# Mutating a nanobody against ribonuclease P from Panagrolaimidae

Target, ribonuclease P (possibly a single domain): MSPKAKEHGLRELTVKLEFEKEPKDRVNMETFKSIISAAYIYVFGQIVPSYKIGYFDEQSRKGTVITNAQHLNLLWAALSIYGNHFGQKIAFHYFSIKEE

Starting nanobody, numbered sequentially along the chain: QVQLVESGGGLVQAGGSLRLSCAASGSIPGFRALGWYRQAPGKQRELVAAILQKGIIVYADSVKGRFTLSRDNAKNTVYLQMNSLKPEDTAVYYCNVRLPNSYWGQGTQVTVSS

Modelled complex:
Amino acid sequence: MSPKAKEHGLRELTVKLEFEKEPKDRVNMETFKSIISAAYIYVFGQIVPSYKIGYFDEQSRKGTVITNAQHLNLLWAALSIYGNHFGQKIAFHYFSIKEE
Amino acid sequence: QVQLVESGGGLVQAGGSLRLSCAASGSIPGFRALGWYRQAPGKQRELVAAILQKGIIVYADSVKGRFTLSRDNAKNTVYLQMNSLKPEDTAVYYCNVRLPNSYWGQGTQVTVSS
């Protein structure tokens, strides 16, 4: 059981990033964050709410995105809708949400 | 392979209501997102409301409390009830479904006069 960290308003969304075609460039944490930011802009057309990356594992392409509870559904919408990153077809598959 | 047909747009006075419908011609089980976008001339298209997996519904802040998204699974139809309409809501409204691919409707015009 994780400690009850005073983060009542925070949520951590666990996702896997998939590409239809294997990308030529390395897919690292900076890539993961860049794609998430692009998803927000694509869906909402404006500067997105604050979020943080919890981790990103380059081998599995699984990682987490942390945002406050008010913005969780915006994050989920962005990741669910965004499917074409500069010509590359992508998808986020979500696994879990940690909340208090 | 999925066709989306919007209906229910029109001209309405500020403060009025409209109900948009979007009917899918084929099965859309397991969609990642299903909902409505809008685009005013010369502006970026923006999300209005969407149903995500597990039935989570998301609204743009500008419409929250005024618009309600609902779905009739038996008829593969999603509805957008738009209440307390404002001139700023004037736009072409597009239905969209995200499966692996995205499919868009033709759009329906909503015009809100002051």

All structures and binding effects here were computed and would need experiments to confirm them.

## Arginine 98 to glycine

Think of arginine 98 to glycine as a large downgrade to predicted binding. In the starting design, this CDR3 arginine hydrogen-bonded to the backbone of the target's Ile90. Glycine removed that side chain and probably loosened the loop, and the variant could not be placed reliably on the target.

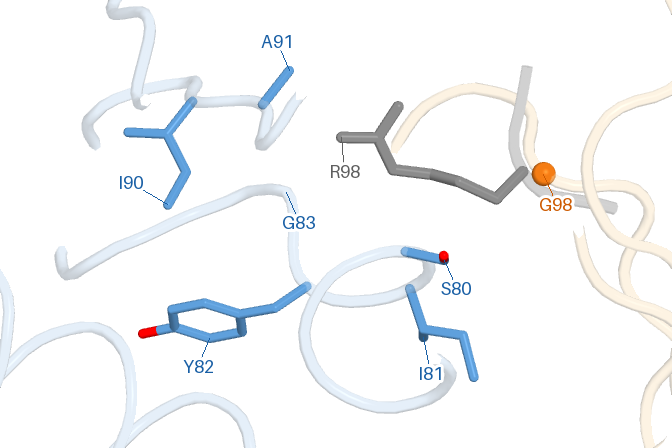
Arginine 98 to glycine, laid onto the earlier pose near target Ile81 and Ile90, with the old side chain gray, the new residue orange and the target blue. Throughout, dashed lines are the polar contacts of just the one model drawn; some don't hold up in repeat predictions, and the text doesn't count them.

## Arginine 98 to glutamine, serine 102 to aspartate

The predicted affinity with arginine 98 to glutamine and serine 102 to aspartate came out ahead of the starting design. Gln98 gave up the bond to the target's Ile90 and lay against its Ile81, while Asp102 hydrogen-bonded to target Tyr42, where serine had found no steady partner.

The pose shifted, and the binder's Asp61 gained a hydrogen bond to target His71. Binder Arg32, Leu47 and Leu52 lost touch with target Phe92, Ile81 and Trp76, respectively. Neither mutation could be credited alone, and both entered the running best.

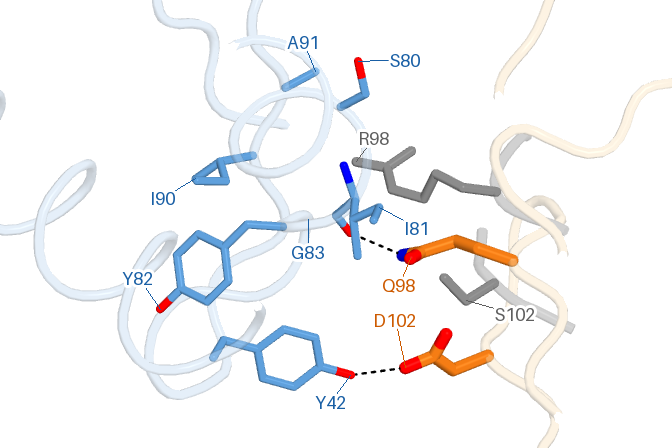
Arginine 98 to glutamine and serine 102 to aspartate, with target Tyr42, Ile81 and Ile90.

## Valine 58 to tryptophan, glutamine 98 to isoleucine

At a glance, valine 58 to tryptophan with glutamine 98 to isoleucine seemed to hurt predicted binding badly, leaving no trustworthy pose. Val58, in CDR2, had rested against the target's helical Asn73 and Ala77. An indole may have been too large there, though losing Gln98 could also have been responsible.

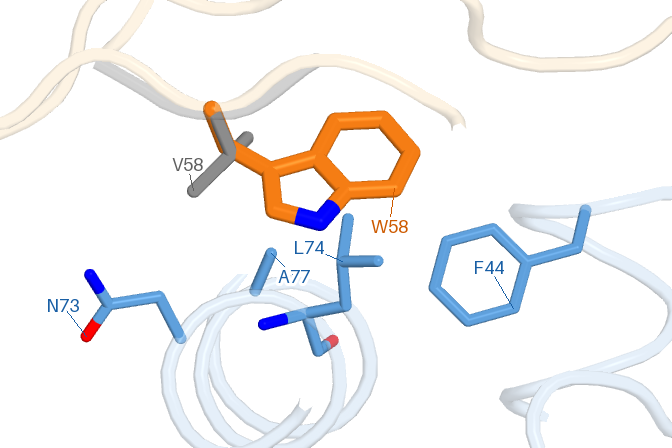
Valine 58 to tryptophan, laid onto the earlier pose beside target Phe44, Asn73, Leu74 and Ala77.

## Alanine 33 to leucine

Alanine 33 to leucine amounted to a severe downgrade in predicted binding. The methyl group of this CDR1 alanine had met the target's Ile81, and with leucine no convincing complex emerged. I suspect there was no room for a larger side chain, however hydrophobic.

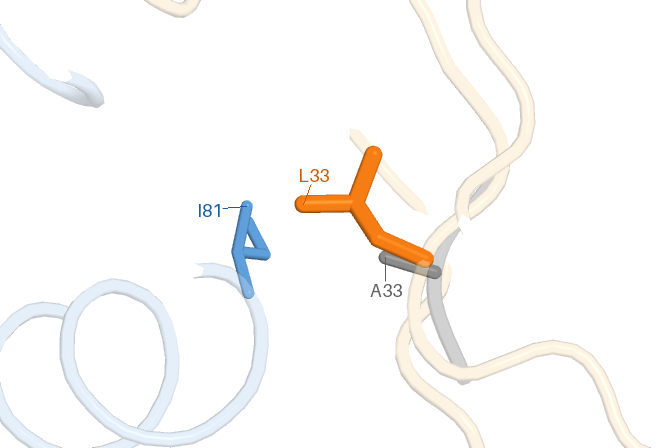
Alanine 33 to leucine, laid onto the earlier pose next to target Ile81.

## Asparagine 96 to alanine

Set against the running best, asparagine 96 to alanine came out far ahead in predicted affinity. Neither residue, at the base of CDR3, touched the target steadily. Elsewhere, the binder's Gln44 settled against target Gly45, and its Asn101 hydrogen-bonded to target Lys89. The smaller side chain may have let the loop sit differently. Ala96 was carried forward.

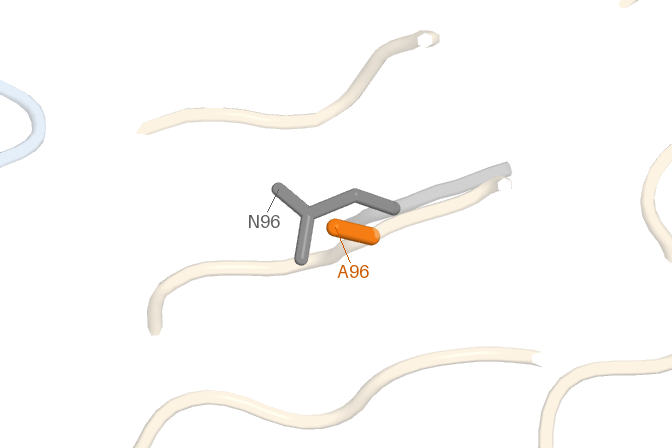
Asparagine 96 to alanine, with no target residue close enough to draw.

## Proline 100 to aspartate, aspartate 102 to glutamate

Proline 100 to aspartate with aspartate 102 to glutamate appeared to hurt predicted binding. Pro100 had only grazed the target's Lys89, whereas Asp100 made a backbone hydrogen bond with it. Glu102 kept the bond to target Tyr42 and also leaned against it. Binder Leu47 and Ile56 picked up target Ile81 and Trp76, but the bond from binder Asp61 to target His71 disappeared, perhaps outweighing these gains.

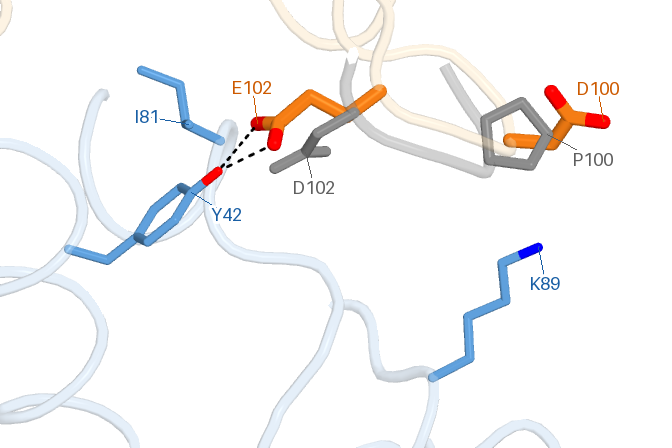
Proline 100 to aspartate and aspartate 102 to glutamate, with target Tyr42, Ile81 and Lys89.

## Proline 100 to tyrosine

Proline 100 to tyrosine was a downgrade to predicted binding. Tyrosine reached much further than proline, lying against the target's Glu20 and Lys89, hydrogen-bonding to the former and making a backbone bond with the latter. Binder Ile56 also met target Trp76. Again, however, binder Asp61 lost target His71, so the local gain may have carried a cost elsewhere.

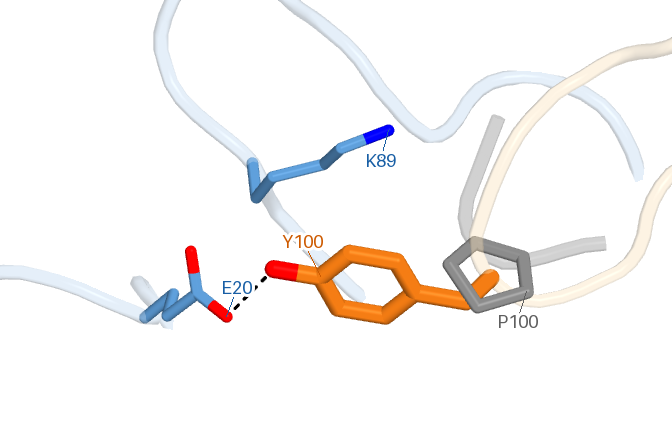
Proline 100 to tyrosine, with target Glu20 and Lys89.

## Arginine 32 to glycine, aspartate 102 to histidine

With arginine 32 to glycine and aspartate 102 to histidine, predicted affinity fell far behind the running best, and the pose became uncertain. Arg32, in CDR1, had hydrogen-bonded to the backbone of the target's Ser80 and Ile81, and Asp102 to its Tyr42. Both ends of that grip changed together, so the blame could not be divided.

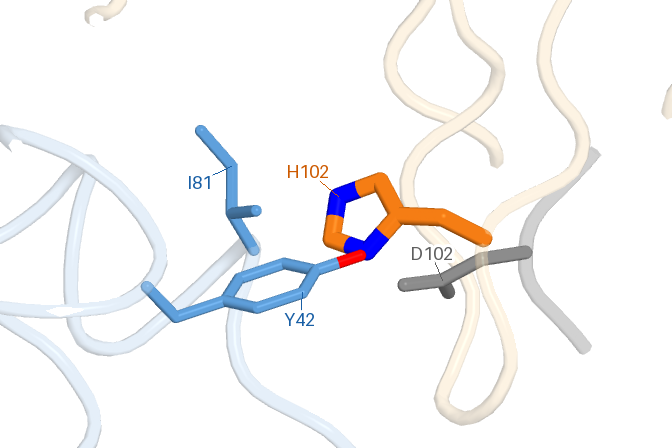
Aspartate 102 to histidine, laid onto the earlier pose near target Tyr42 and Ile81.

## Arginine 32 to methionine

Arginine 32 to methionine looked very damaging to predicted binding, and gave no dependable pose. Methionine keeps much of arginine's length but cannot donate side-chain hydrogen bonds. Target Ser80 and Ile81 lie at the end of a helix, where free backbone carbonyls suit a positively charged donor, which probably explained the loss.

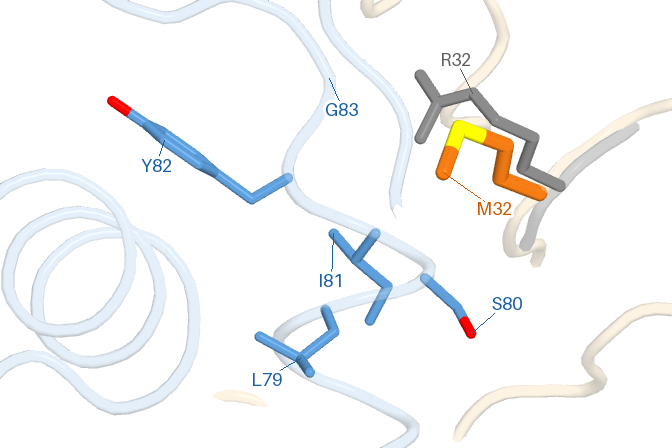
Arginine 32 to methionine, laid onto the earlier pose beside target residues Leu79 to Gly83.

## Valine 58 to phenylalanine, asparagine 101 to threonine

Valine 58 to phenylalanine with asparagine 101 to threonine counted as a downgrade in modelled binding. The ring added the target's Phe44 and Leu74 to valine's contacts, but Thr101 lost the bond to target Lys89.

The pose shifted, bringing binder Ala33 and Leu52 against target Ser80, and binder Leu47 against target Ile81. Meanwhile, the binder's Arg32 lost its bonds to the target backbone and its Gln44 left target Gly45. The extra packing apparently did not repay those losses.

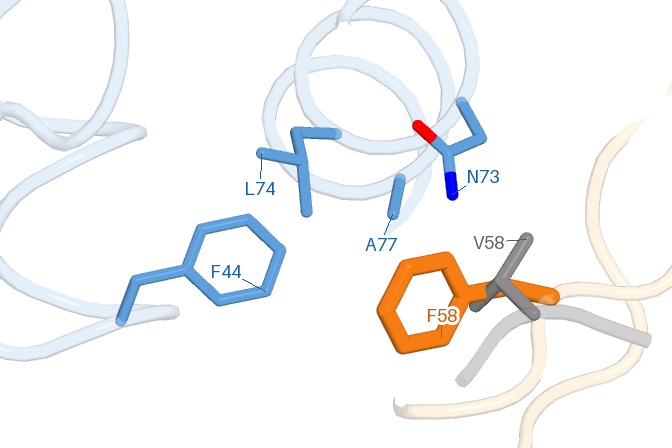
Valine 58 to phenylalanine, with target Phe44, Asn73, Leu74 and Ala77.

## Leucine 52 to asparagine, proline 100 to aspartate

The variant with leucine 52 to asparagine and proline 100 to aspartate trailed the running best by a wide margin in predicted affinity, with no reliable placement. Leu52, in CDR2, had covered the target's Ala77, a nonpolar surface poorly suited to an amide. Since Asp100 had allowed a pose earlier, Asn52 was the likelier culprit, though it was never tested alone.

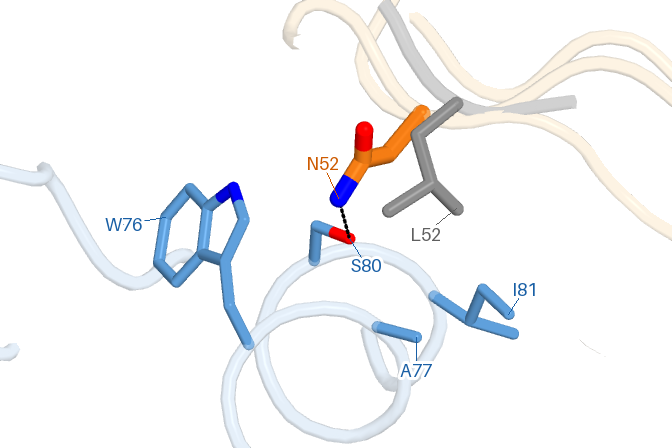
Leucine 52 to asparagine, with target Trp76, Ala77, Ser80 and Ile81.

## Proline 100 to glutamate, asparagine 101 to tryptophan

Proline 100 to glutamate with asparagine 101 to tryptophan seemed to hurt predicted binding greatly. Glu100 sat close to the target's Glu18, a likely repulsion. Trp101 traded the bond to target Lys89 for packing against target Glu20, Ile90 and Ala91.

In the shifted pose, binder Arg32 met target His93, and binder Tyr37 and Leu47 met target Ile81. However, binder Arg32 and Ala33 both let go of that isoleucine, and binder Gln44 left target Gly45.

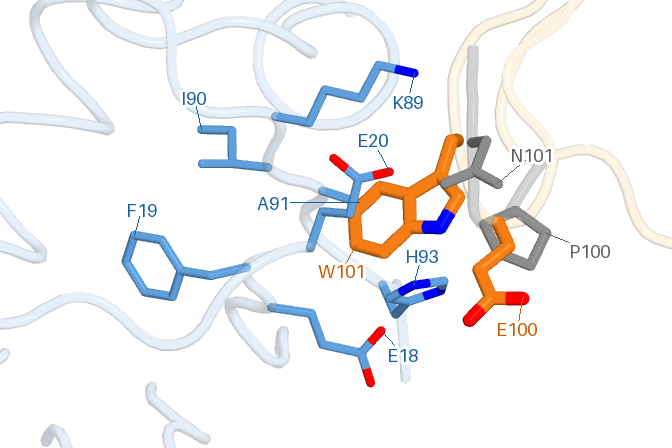
Proline 100 to glutamate and asparagine 101 to tryptophan near target Glu18, Glu20, Lys89 and Ile90, with the old binder laid onto the new pose.

## Arginine 32 to asparagine, proline 100 to alanine

Arginine 32 to asparagine with proline 100 to alanine was a large downgrade to predicted binding, without a credible pose. Asparagine can donate hydrogen bonds, but it is neutral and was probably too short to reach the backbone of target Ser80 and Ile81. That fitted the other Arg32 replacements, although Ala100 may have contributed.

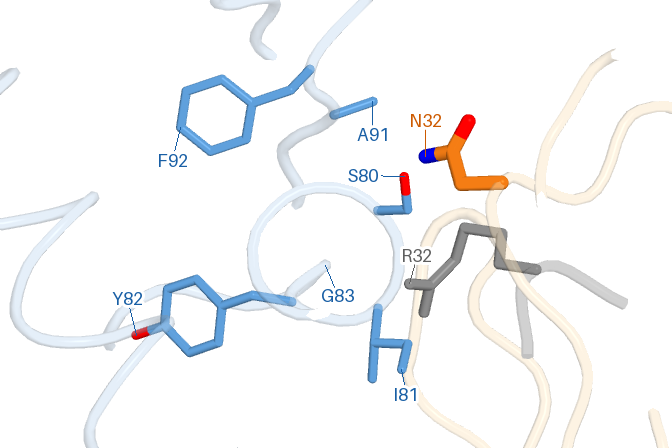
Arginine 32 to asparagine, with target Ser80, Ile81 and Phe92.

## Leucine 34 to isoleucine

The computed affinity of the leucine 34 to isoleucine variant came out far behind the running best. Neither side chain touched the target steadily, so the contacts offered no explanation. Branching nearer the backbone might have disturbed the support for neighboring binder residues Arg32 and Ala33.

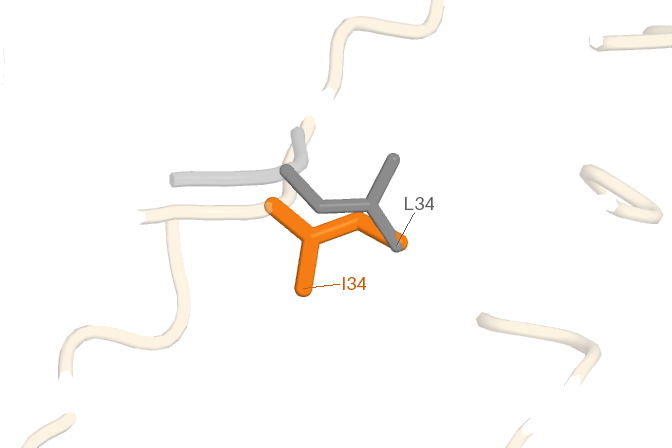
Leucine 34 to isoleucine, with no target residue within drawing range.

## Isoleucine 56 to proline, isoleucine 57 to threonine, proline 100 to tyrosine

Together, isoleucine 56 to proline, isoleucine 57 to threonine and proline 100 to tyrosine appeared to help predicted binding. Neither CDR2 isoleucine had held a steady contact in the running best; Pro56 just brushed the target's Asn73, and Thr57 had no steady partner. Tyr100 engaged target Glu20 and Lys89 as before.

This time binder Asp61 kept target His71, and binder Lys54 gained a backbone hydrogen bond to target Trp76. Since tyrosine alone had fared worse, the CDR2 pair evidently made the difference, perhaps by reshaping that loop. All three mutations were kept.

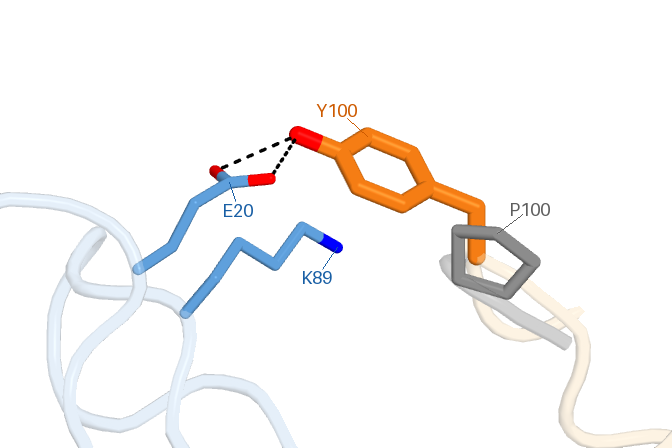
Proline 100 to tyrosine, shown beside target Glu20 and Lys89.

## Glutamine 98 to proline

Think of glutamine 98 to proline as a steep downgrade to predicted binding. Gln98 had lain against the target's Ile81, and with proline no pose could be trusted. Proline has less reach, lacks a backbone NH and may have distorted CDR3.

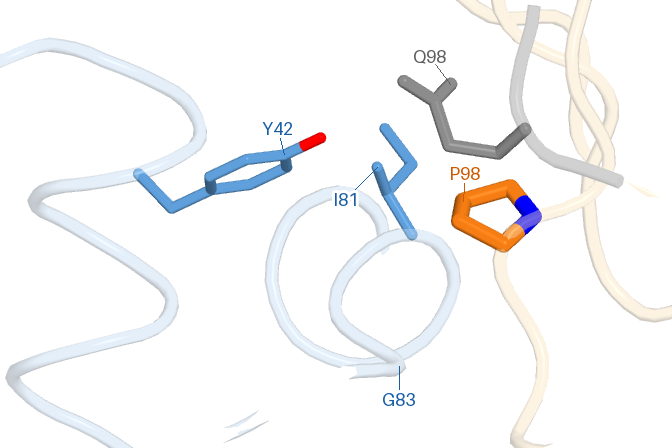
Glutamine 98 to proline, with target Tyr42, Ile81 and Gly83.

## The final design and what the target favors

The best design overall carried Pro56, Thr57, Ala96, Gln98, Tyr100 and Asp102. Its interface was modelled with confidence, and its predicted binding was far better than that of the start.

Final sequence: QVQLVESGGGLVQAGGSLRLSCAASGSIPGFRALGWYRQAPGKQRELVAAILQKGPTVYADSVKGRFTLSRDNAKNTVYLQMNSLKPEDTAVYYCAVQLYNDYWGQGTQVTVSS

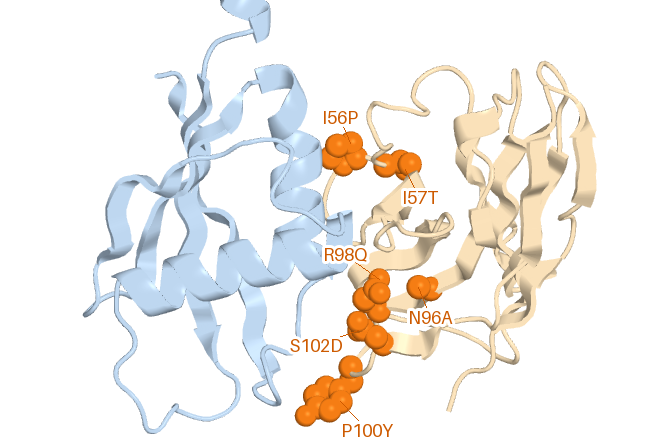
The final complex, with the target pale blue, the binder pale orange and the side chains that differ from the start as orange spheres.

The predictions favored a close fit around the target's Ala77, Ser80 and Ile81. On the binder, that meant arginine at 32 to bond to the target backbone, a small alanine at 33, glutamine at 98, and modest aliphatic side chains at 52 and 58. In the framework, Leu47 covered target Val43 and Phe44 and bonded backbone to backbone with the former, while Gln44 met target Gly45.

Around that core, the predictions favored hydrogen-bonding side chains: binder Asp61 for target His71, Asp102 for target Tyr42, and Asn101 for target Lys89. Alanine was preferred to asparagine at binder position 96, and Tyr100 paid off only alongside Pro56 and Thr57.

They argued against replacing the binder's Arg32 or Leu34, enlarging Ala33, or putting glycine or proline at 98. Less certainly, because other mutations came with them, they disfavored aromatics at 58, a polar residue at 52 and acids at 100. Added contacts did not improve predicted binding when the hydrogen bonds of binder Arg32 or Asp61 in the running best were given up.